How does an antibody grip a surface that sets acidic side chains right beside greasy ones? Carboxylates need charged or hydrogen-bonding partners to replace their water, while hydrocarbon favors close, dry packing. Our target is the BRCT domain of DNA ligase from Wolinella succinogenes, and our binder is an antibody Fv. All structures and binding effects here are computed rather than measured.

Target: PQDSPIAGKSFVITGTLSAPREHFVELLTSLGAKVVSSVSKKSDFLLYGESAGSKLEKARELGVRCVNEEELGEILES

Starting design: VH: EVQLVESGGGLVQPGGSLRLSCAASGFTSHDIAMHWVRQAPGKGLEWVARILYRSGATRYADSVKGRFTISADTSKNTAYLQMNSLRAEDTAVYYCSRLYAEKGYVMEVWGQGTLVTVSS VL: DIQMTQSPSSLSASVGDRVTITCRASQDISNALAWYQQKPGKAPKLLIYSASRLQSGVPSRFSGSRSGTDFTLTISSLQPEDFATYYCQQRYSTPRTFGQGTKVEIK

This is the structural model for those sequences.
Amino acid sequence: PQDSPIAGKSFVITGTLSAPREHFVELLTSLGAKVVSSVSKKSDFLLYGESAGSKLEKARELGVRCVNEEELGEILES
Amino acid sequence: EVQLVESGGGLVQPGGSLRLSCAASGFTSHDIAMHWVRQAPGKGLEWVARILYRSGATRYADSVKGRFTISADTSKNTAYLQMNSLRAEDTAVYYCSRLYAEKGYVMEVWGQGTLVTVSS
Amino acid sequence: DIQMTQSPSSLSASVGDRVTITCRASQDISNALAWYQQKPGKAPKLLIYSASRLQSGVPSRFSGSRSGTDFTLTISSLQPEDFATYYCQQRYSTPRTFGQGTKVEIK
Repeated sequence: PQDSPIAGKSFVITGTLSAPREHFVELLTSLGAKVVSSVSKKSDFLLYGESAGSKLEKARELGVRCVNEEELGEILES
Repeated sequence: EVQLVESGGGLVQPGGSLRLSCAASGFTSHDIAMHWVRQAPGKGLEWVARILYRSGATRYADSVKGRFTISADTSKNTAYLQMNSLRAEDTAVYYCSRLYAEKGYVMEVWGQGTLVTVSS
Repeated sequence: DIQMTQSPSSLSASVGDRVTITCRASQDISNALAWYQQKPGKAPKLLIYSASRLQSGVPSRFSGSRSGTDFTLTISSLQPEDFATYYCQQRYSTPRTFGQGTKVEIK
């Protein structure tokens, strides 16, 4: 077992992803992350899919790290 | 505890094809990735391919692009490596490894390897 | 691709010796480096992840460190069971390249 790279981190999920949102919530929480509904300066990550819209723009403005599904996978396996 | 078992290796002529399987012996909850790594006799480790379970995104080493295809069948708890247009330099022991989430940890498991010999 | 230059290619040491193996990455890879041990006829075994984190069940005589793009695996007191080949692997990007390996022989 390896310590989770996202333990204690907060995620906002936005846009259309490759699987239902619930699948990503289960994955992230199984690795010790928290999923929150809105972007703030306290958010660690924004996981975004297609048509992410204004939440992606807000995350970038607030300096929140924005990752797509492939980038998320690479973080989880690093 | 999950164990991985590779199969499908053997002797094949150059230009031939083989399909390797990597079957898991137990349930893995939130799968992250499956990798294939090979080792030519007496040589070092070479990463070959990876599939990310959630997105389905695949990546390949340049030496195998266009010839090898990685895939996964979650219903059979098995990943595959389809190897076409095989060359002598593909001769190696092929290992699979799986990453999955469990109770706040990333779990990494490896198979025992399967030998592929490409020779006339 | 990110090249991992591992040194030395082989070494001989006595039981109890301090052994040091290094890898240099061709570009920044943050802490995304793993060390593996491989014994003949076996799959690689993860020792160190994230450059310095010890995998569960690995003896504390193994340690890893990073200085910029230089990474070091140290065995503080070599034991007979440490006869093996050691590989670094960068996990920063695909292809997840390995160093060429270091064979440790006990004399």

Numbering runs sequentially along each chain, not by an antibody scheme. Binder residues are marked heavy-chain or light-chain; unmarked residues are the target's. Each variant is built on and compared with the baseline, the best design so far.

## Variant 1

Problem: Heavy-chain His30 lies against Glu26, Leu27 and Ser30; light-chain Ala32 grazes Ser78. Would heavy-chain H30L with light-chain A32H count as affinity-maturing?

Solution: Yes, predicted affinity matures, and both mutations enter the baseline. The leucine keeps Glu26 and Leu27, while the new histidine packs against Ser78. Better nonpolar contact or fuller packing could be responsible.

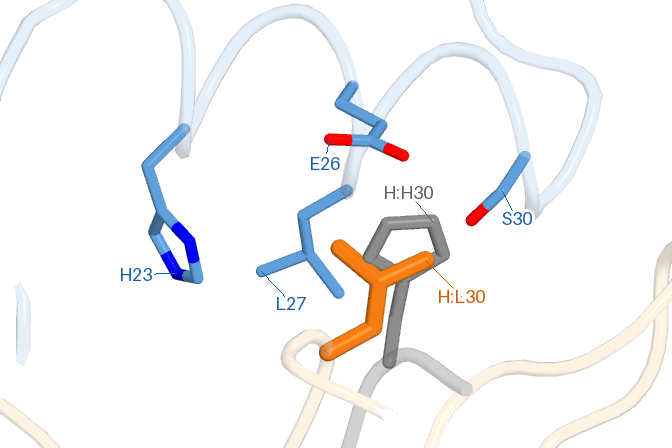
Heavy-chain H30L beside His23, Glu26, Leu27 and Ser30, with the old side chain gray, the new orange and target residues blue. In every panel, a dashed line is a polar contact in that particular model; the description keeps to bonds found in a majority of the models.

## Variant 2

Problem: Heavy-chain Tyr105 packs and hydrogen-bonds with Asp3; light-chain Arg96 salt-bridges Glu77. Briefly: heavy-chain Y105T plus light-chain R96L, and binding?

Solution: They impair predicted binding. The threonine only brushes Asp3, Ser30 and Leu31, and the leucine hardly reaches Glu77. Both acids lose a polar partner, a plausible cost.

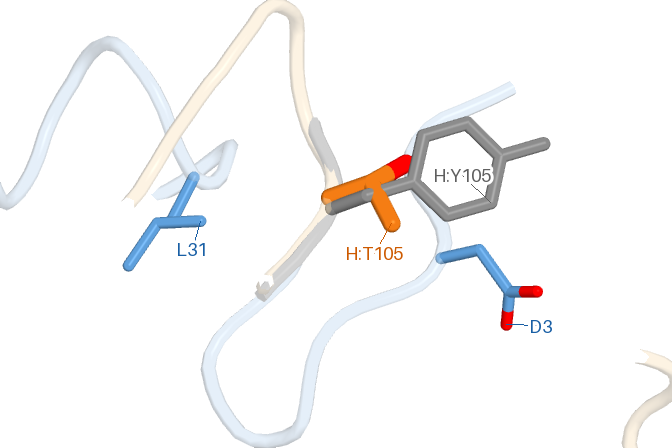
Heavy-chain Y105T with Asp3 and Leu31.

## Variant 3

Problem: Heavy-chain Arg59 salt-bridges Glu70; light-chain Arg91 skims Glu77 and Ser78. What's the likely effect of heavy-chain R59K with light-chain R91N?

Solution: Likely a large loss in binding, with no reliable pose. Lysine keeps the charge, so arginine's shape may matter, or the damage may come from the asparagine.

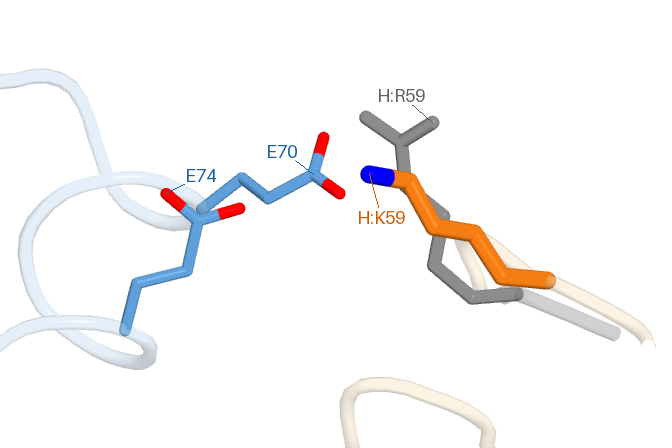
Heavy-chain R59K laid onto the earlier pose, with Glu70 and Glu74.

## Variant 4

Problem: Heavy-chain Ser29 grazes His23 and Glu26; heavy-chain Ala101 rests on Leu31. Is heavy-chain S29L with A101D a gain, a loss or neutral?

Solution: A large predicted loss, and the docking becomes uncertain. Burying a carboxylate against Leu31 is probably costly, though the bulkier leucine could also interfere.

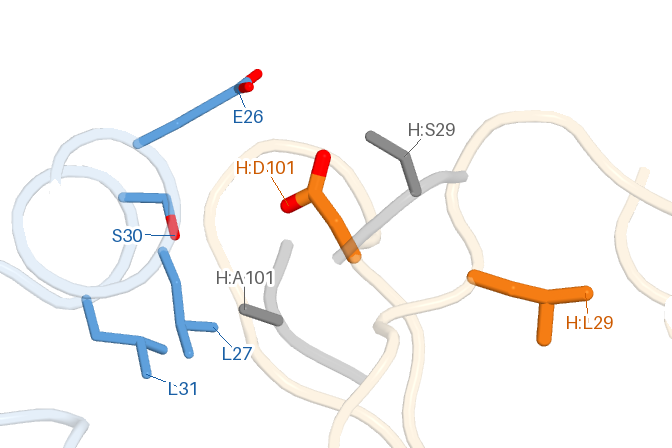
Heavy-chain A101D and S29L laid onto the earlier pose, with Glu26, Leu27, Ser30 and Leu31.

## Variant 5

Problem: Heavy-chain Leu30 covers Glu26 and Leu27; heavy-chain Arg50 salt-bridges Glu70. Is this binder improved by heavy-chain L30I and R50Y?

Solution: It appears not; predicted binding worsens sharply. Isoleucine keeps the same neighbors, whereas tyrosine offers Glu70 a neutral hydrogen bond, making the lost charge the likelier cause.

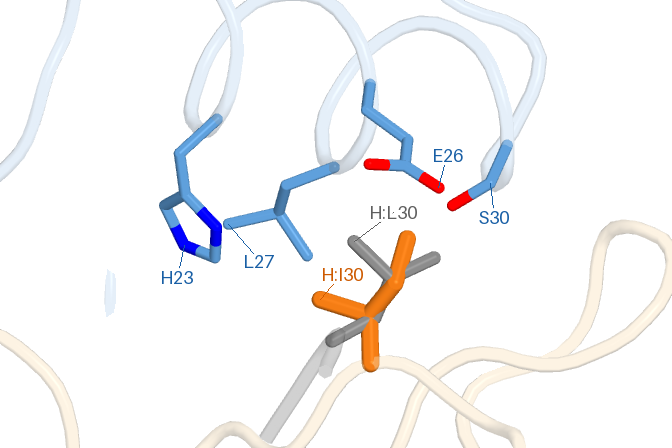
Heavy-chain L30I with His23, Glu26, Leu27 and Ser30.

## Variant 6

Problem: Heavy-chain Leu30 meets Glu26 and Leu27; heavy-chain Tyr105 hydrogen-bonds to Asp3. Do heavy-chain L30T and Y105F raise, lower or preserve binding?

Solution: They lower it in the model. Threonine retains only Leu27, and phenylalanine, lacking the hydroxyl, leaves Asp3 for Pro1 and Gln2. Either loss could matter.

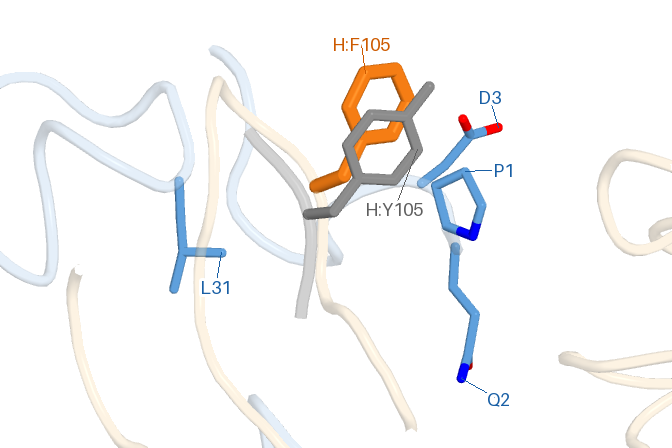
Heavy-chain Y105F with Pro1, Gln2, Asp3 and Leu31.

## Variant 7

Problem: Heavy-chain Ile32 spans Leu27 and Leu76; heavy-chain Tyr105 still holds Asp3. Would heavy-chain I32V with Y105F mature affinity?

Solution: No, predicted affinity erodes. Valine reaches only Leu76, and phenylalanine only Pro1. Light-chain Tyr49 gains a hydrogen bond to Asp3, apparently too little compensation.

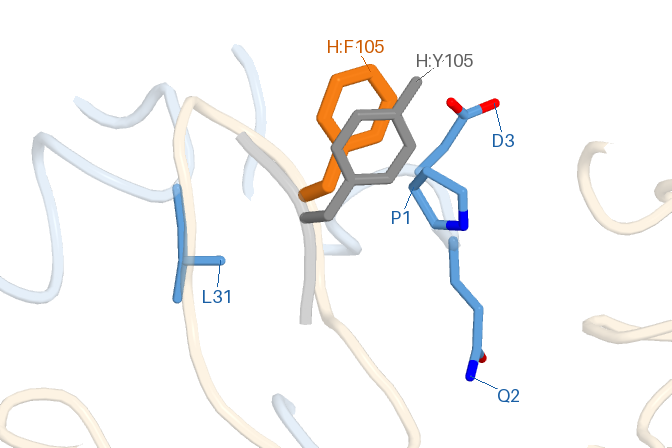
Heavy-chain Y105F near Pro1, Gln2, Asp3 and Leu31.

## Variant 8

Problem: Heavy-chain Met34 has no lasting target contact; heavy-chain Arg54 leans on His23. Briefly: heavy-chain M34S plus R54L, and binding?

Solution: They improve predicted binding, and both join the baseline. The leucine nestles against Phe24, Leu27 and Leu72, with a backbone hydrogen bond involving Ser18. This greasy patch probably prefers hydrocarbon to charge, though the serine, still without target contact, could help indirectly.

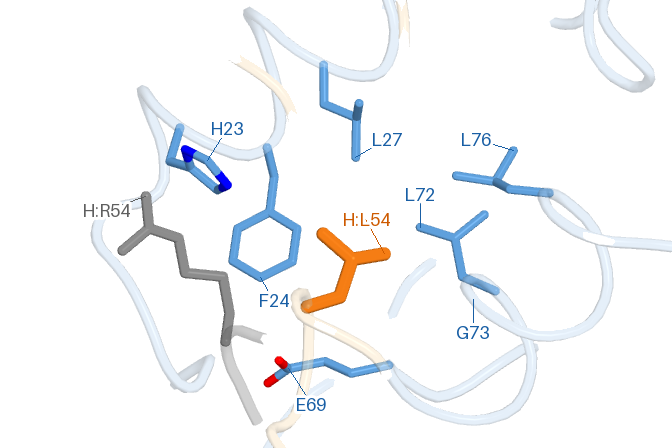
Heavy-chain R54L with His23, Phe24, Leu27, Glu69, Leu72, Gly73 and Leu76.

## Variant 9

Problem: Heavy-chain Leu30 sits on Glu26 and Leu27; light-chain Gln55 touches Pro1. What's the likely effect of heavy-chain L30G with light-chain Q55F?

Solution: Likely a loss in binding. Phenylalanine contacts Pro1 and Gln2, but glycine scarcely meets Leu27, presumably leaving that helix uncovered.

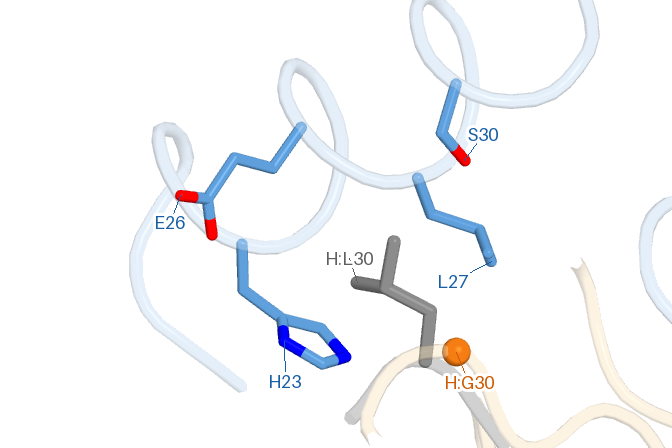
Heavy-chain L30G with His23, Glu26, Leu27 and Ser30.

## Variant 10

Problem: Heavy-chain Arg50 now salt-bridges Glu74 and Glu77; heavy-chain Val106 pairs backbones with Gln2. Is heavy-chain R50H with V106N a gain, a loss or neutral?

Solution: A large predicted loss. Asparagine keeps the pairing and adds a hydrogen bond to the Leu76 backbone, but histidine merely hydrogen-bonds to Glu77. Lost charge pairing is again the suspect.

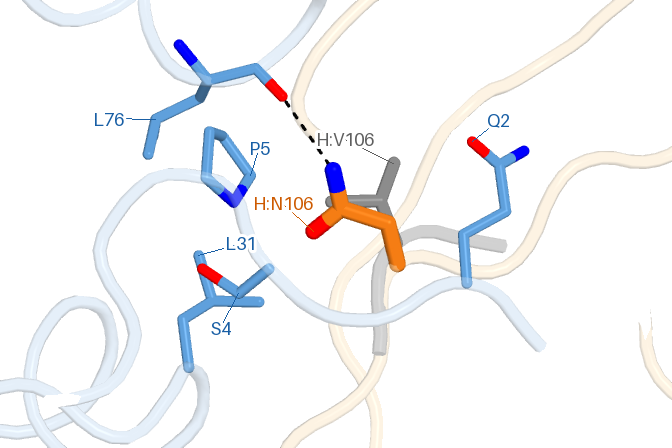
Heavy-chain V106N with Gln2, Ser4, Pro5, Leu31 and Leu76.

## Variant 11

Problem: Light-chain Arg53 salt-bridges Asp3, and light-chain Arg96 salt-bridges Glu77. Is this binder improved by light-chain R53I and R96Y?

Solution: It appears not; predicted binding barely changes, so the baseline stays. Isoleucine loses touch with the target, while tyrosine packs and hydrogen-bonds with Glu77. These salt bridges seem replaceable.

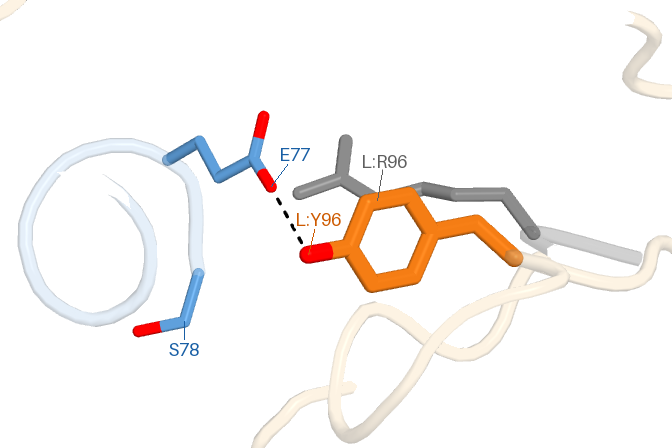
Light-chain R96Y with Glu77 and Ser78.

## Variant 12

Problem: Heavy-chain Leu52 touches Glu70 and Gly73; heavy-chain Leu54 contacts Phe24, Leu27 and Leu72. Do heavy-chain L52Y and L54F raise, lower or preserve binding?

Solution: They raise predicted binding, and both enter the baseline. Tyrosine lies along Glu70, Gly73 and Glu77, hydrogen-bonding to Glu77 and the backbone of Gly73 and Glu74. Phenylalanine packs against Phe24, Glu69 and Gly73. Having no side chain, Gly73 probably lets both rings approach the helix closely.

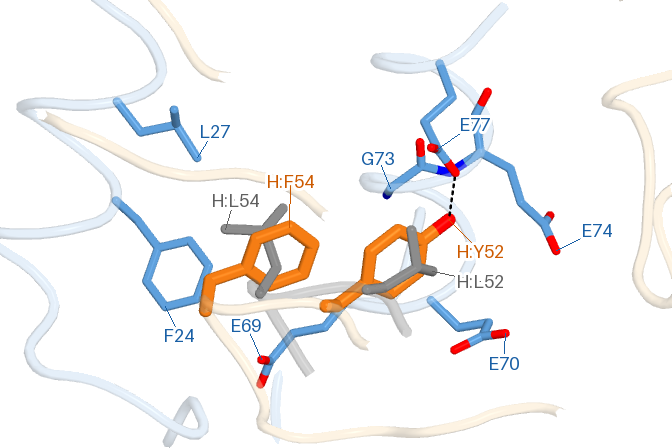
Heavy-chain L54F and L52Y with Phe24, Leu27, Glu69, Glu70, Gly73, Glu74 and Glu77.

## Variant 13

Problem: Heavy-chain Ile32 bridges Leu27 and Leu76; heavy-chain Tyr105 now lies against Gln2 and Asp3. Would heavy-chain I32V with Y105W mature affinity?

Solution: No, predicted affinity stays about flat, and neither is kept. Valine again loses Leu27, while tryptophan stays on Asp3. This hints that phenylalanine was the liability in variant 7, although the baselines differ.

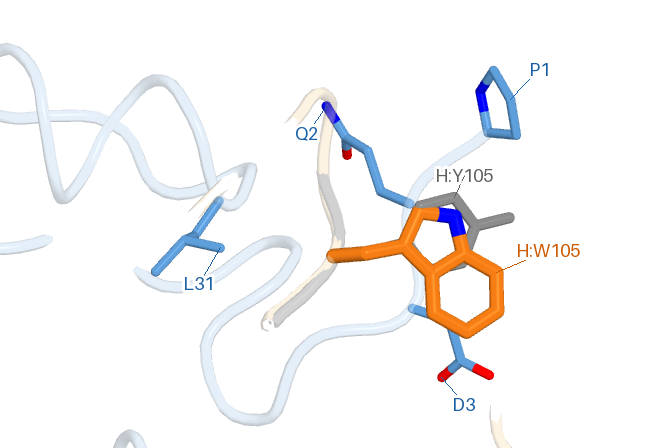
Heavy-chain Y105W with Pro1, Gln2, Asp3 and Leu31.

## Variant 14

Problem: Heavy-chain Ile32 packs against Leu27 and Leu76; light-chain Leu33 grazes Ser78. Briefly: heavy-chain I32P plus light-chain L33K, and binding?

Solution: They severely impair predicted binding. Proline barely reaches Leu76, and lysine finds no steady target partner. Beyond the lost packing, either could distort its own loop.

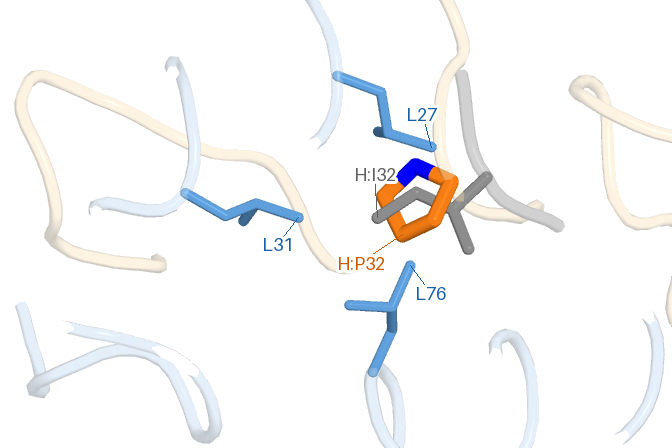
Heavy-chain I32P with Leu27, Leu31 and Leu76.

## Variant 15

Problem: Light-chain His32 rests against Ser78; light-chain Arg91 hydrogen-bonds to the Glu77 backbone. What's the likely effect of light-chain H32R and R91P?

Solution: Likely a large loss in binding, with no dependable pose. Proline cannot donate that hydrogen bond, and the new arginine may crowd the target's C-terminus.

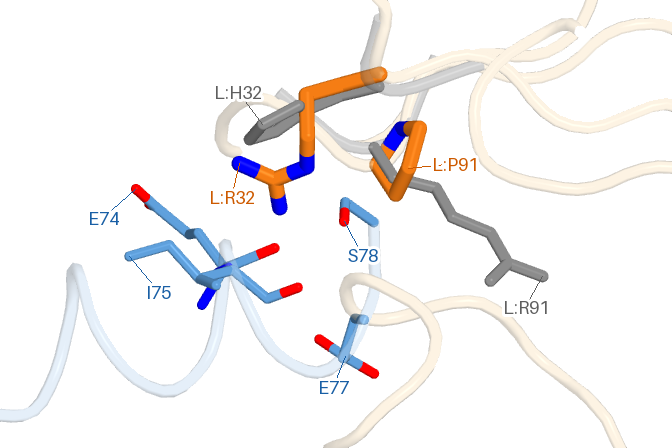
Light-chain R91P and H32R laid onto the earlier pose, with Glu74, Ile75, Glu77 and Ser78.

## Variant 16

Problem: Light-chain Tyr49 hydrogen-bonds to the backbone of Asp3, and light-chain Arg91 to that of Glu77. Is light-chain Y49F with R91L a gain, a loss or neutral?

Solution: A large predicted loss, again without a trustworthy pose. Neither new side chain can hydrogen-bond, which may loosen the hold on both ends of the target.

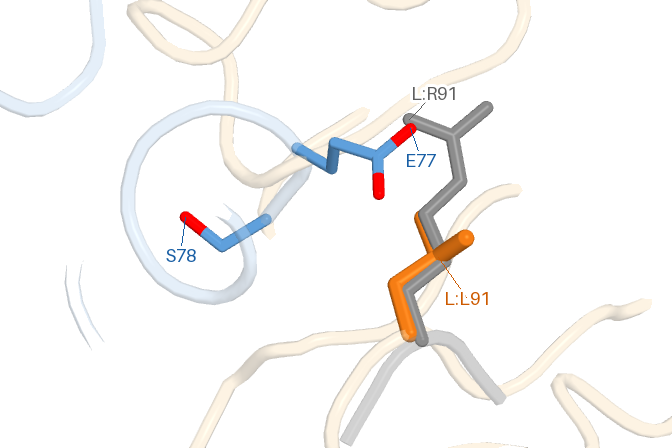
Light-chain R91L laid onto the earlier pose, with Glu77 and Ser78.

## What this target wants

The best design is variant 12, carrying heavy-chain H30L, M34S, L52Y and R54F and light-chain A32H. Its interface is confidently modelled, and its predicted binding is far better than the start's.

Final design: VH: EVQLVESGGGLVQPGGSLRLSCAASGFTSLDIASHWVRQAPGKGLEWVARIYYFSGATRYADSVKGRFTISADTSKNTAYLQMNSLRAEDTAVYYCSRLYAEKGYVMEVWGQGTLVTVSS VL: DIQMTQSPSSLSASVGDRVTITCRASQDISNHLAWYQQKPGKAPKLLIYSASRLQSGVPSRFSGSRSGTDFTLTISSLQPEDFATYYCQQRYSTPRTFGQGTKVEIK

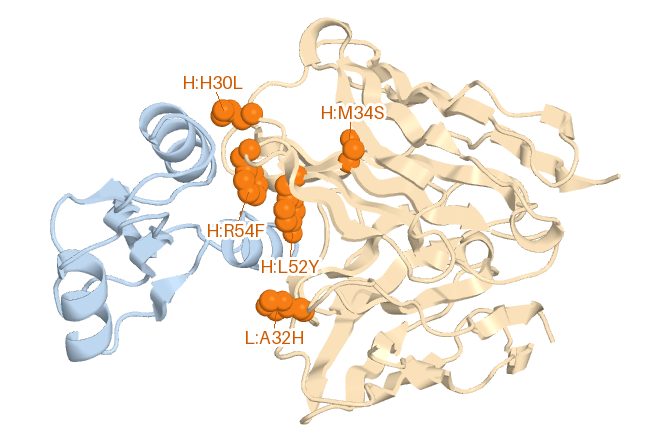
The final complex, with the target pale blue, the binder pale orange and side chains that differ from the start as orange spheres.

Since mutations come in pairs, individual preferences remain inferences. Against the nonpolar patch of Phe24, Leu27, Leu31 and Leu76, the predictions favor heavy-chain Leu30, Ile32, Phe54 and Ala101. Along the acidic helix, they favor heavy-chain Arg50 and Arg59 for Glu70, and heavy-chain Tyr52 to combine packing with hydrogen bonds.

At the target's C-terminus, they favor light-chain His32 on Ser78, light-chain Arg91 at the Glu77 backbone, and a hydrogen-bond donor, arginine or tyrosine, at light-chain 96. Near Asp3, they favor light-chain Tyr49 and tyrosine or tryptophan at heavy-chain 105.

The predictions argue against replacing heavy-chain Arg50 or light-chain Arg91, shrinking heavy-chain Leu30, putting proline at heavy-chain 32, or placing an acid against Leu31.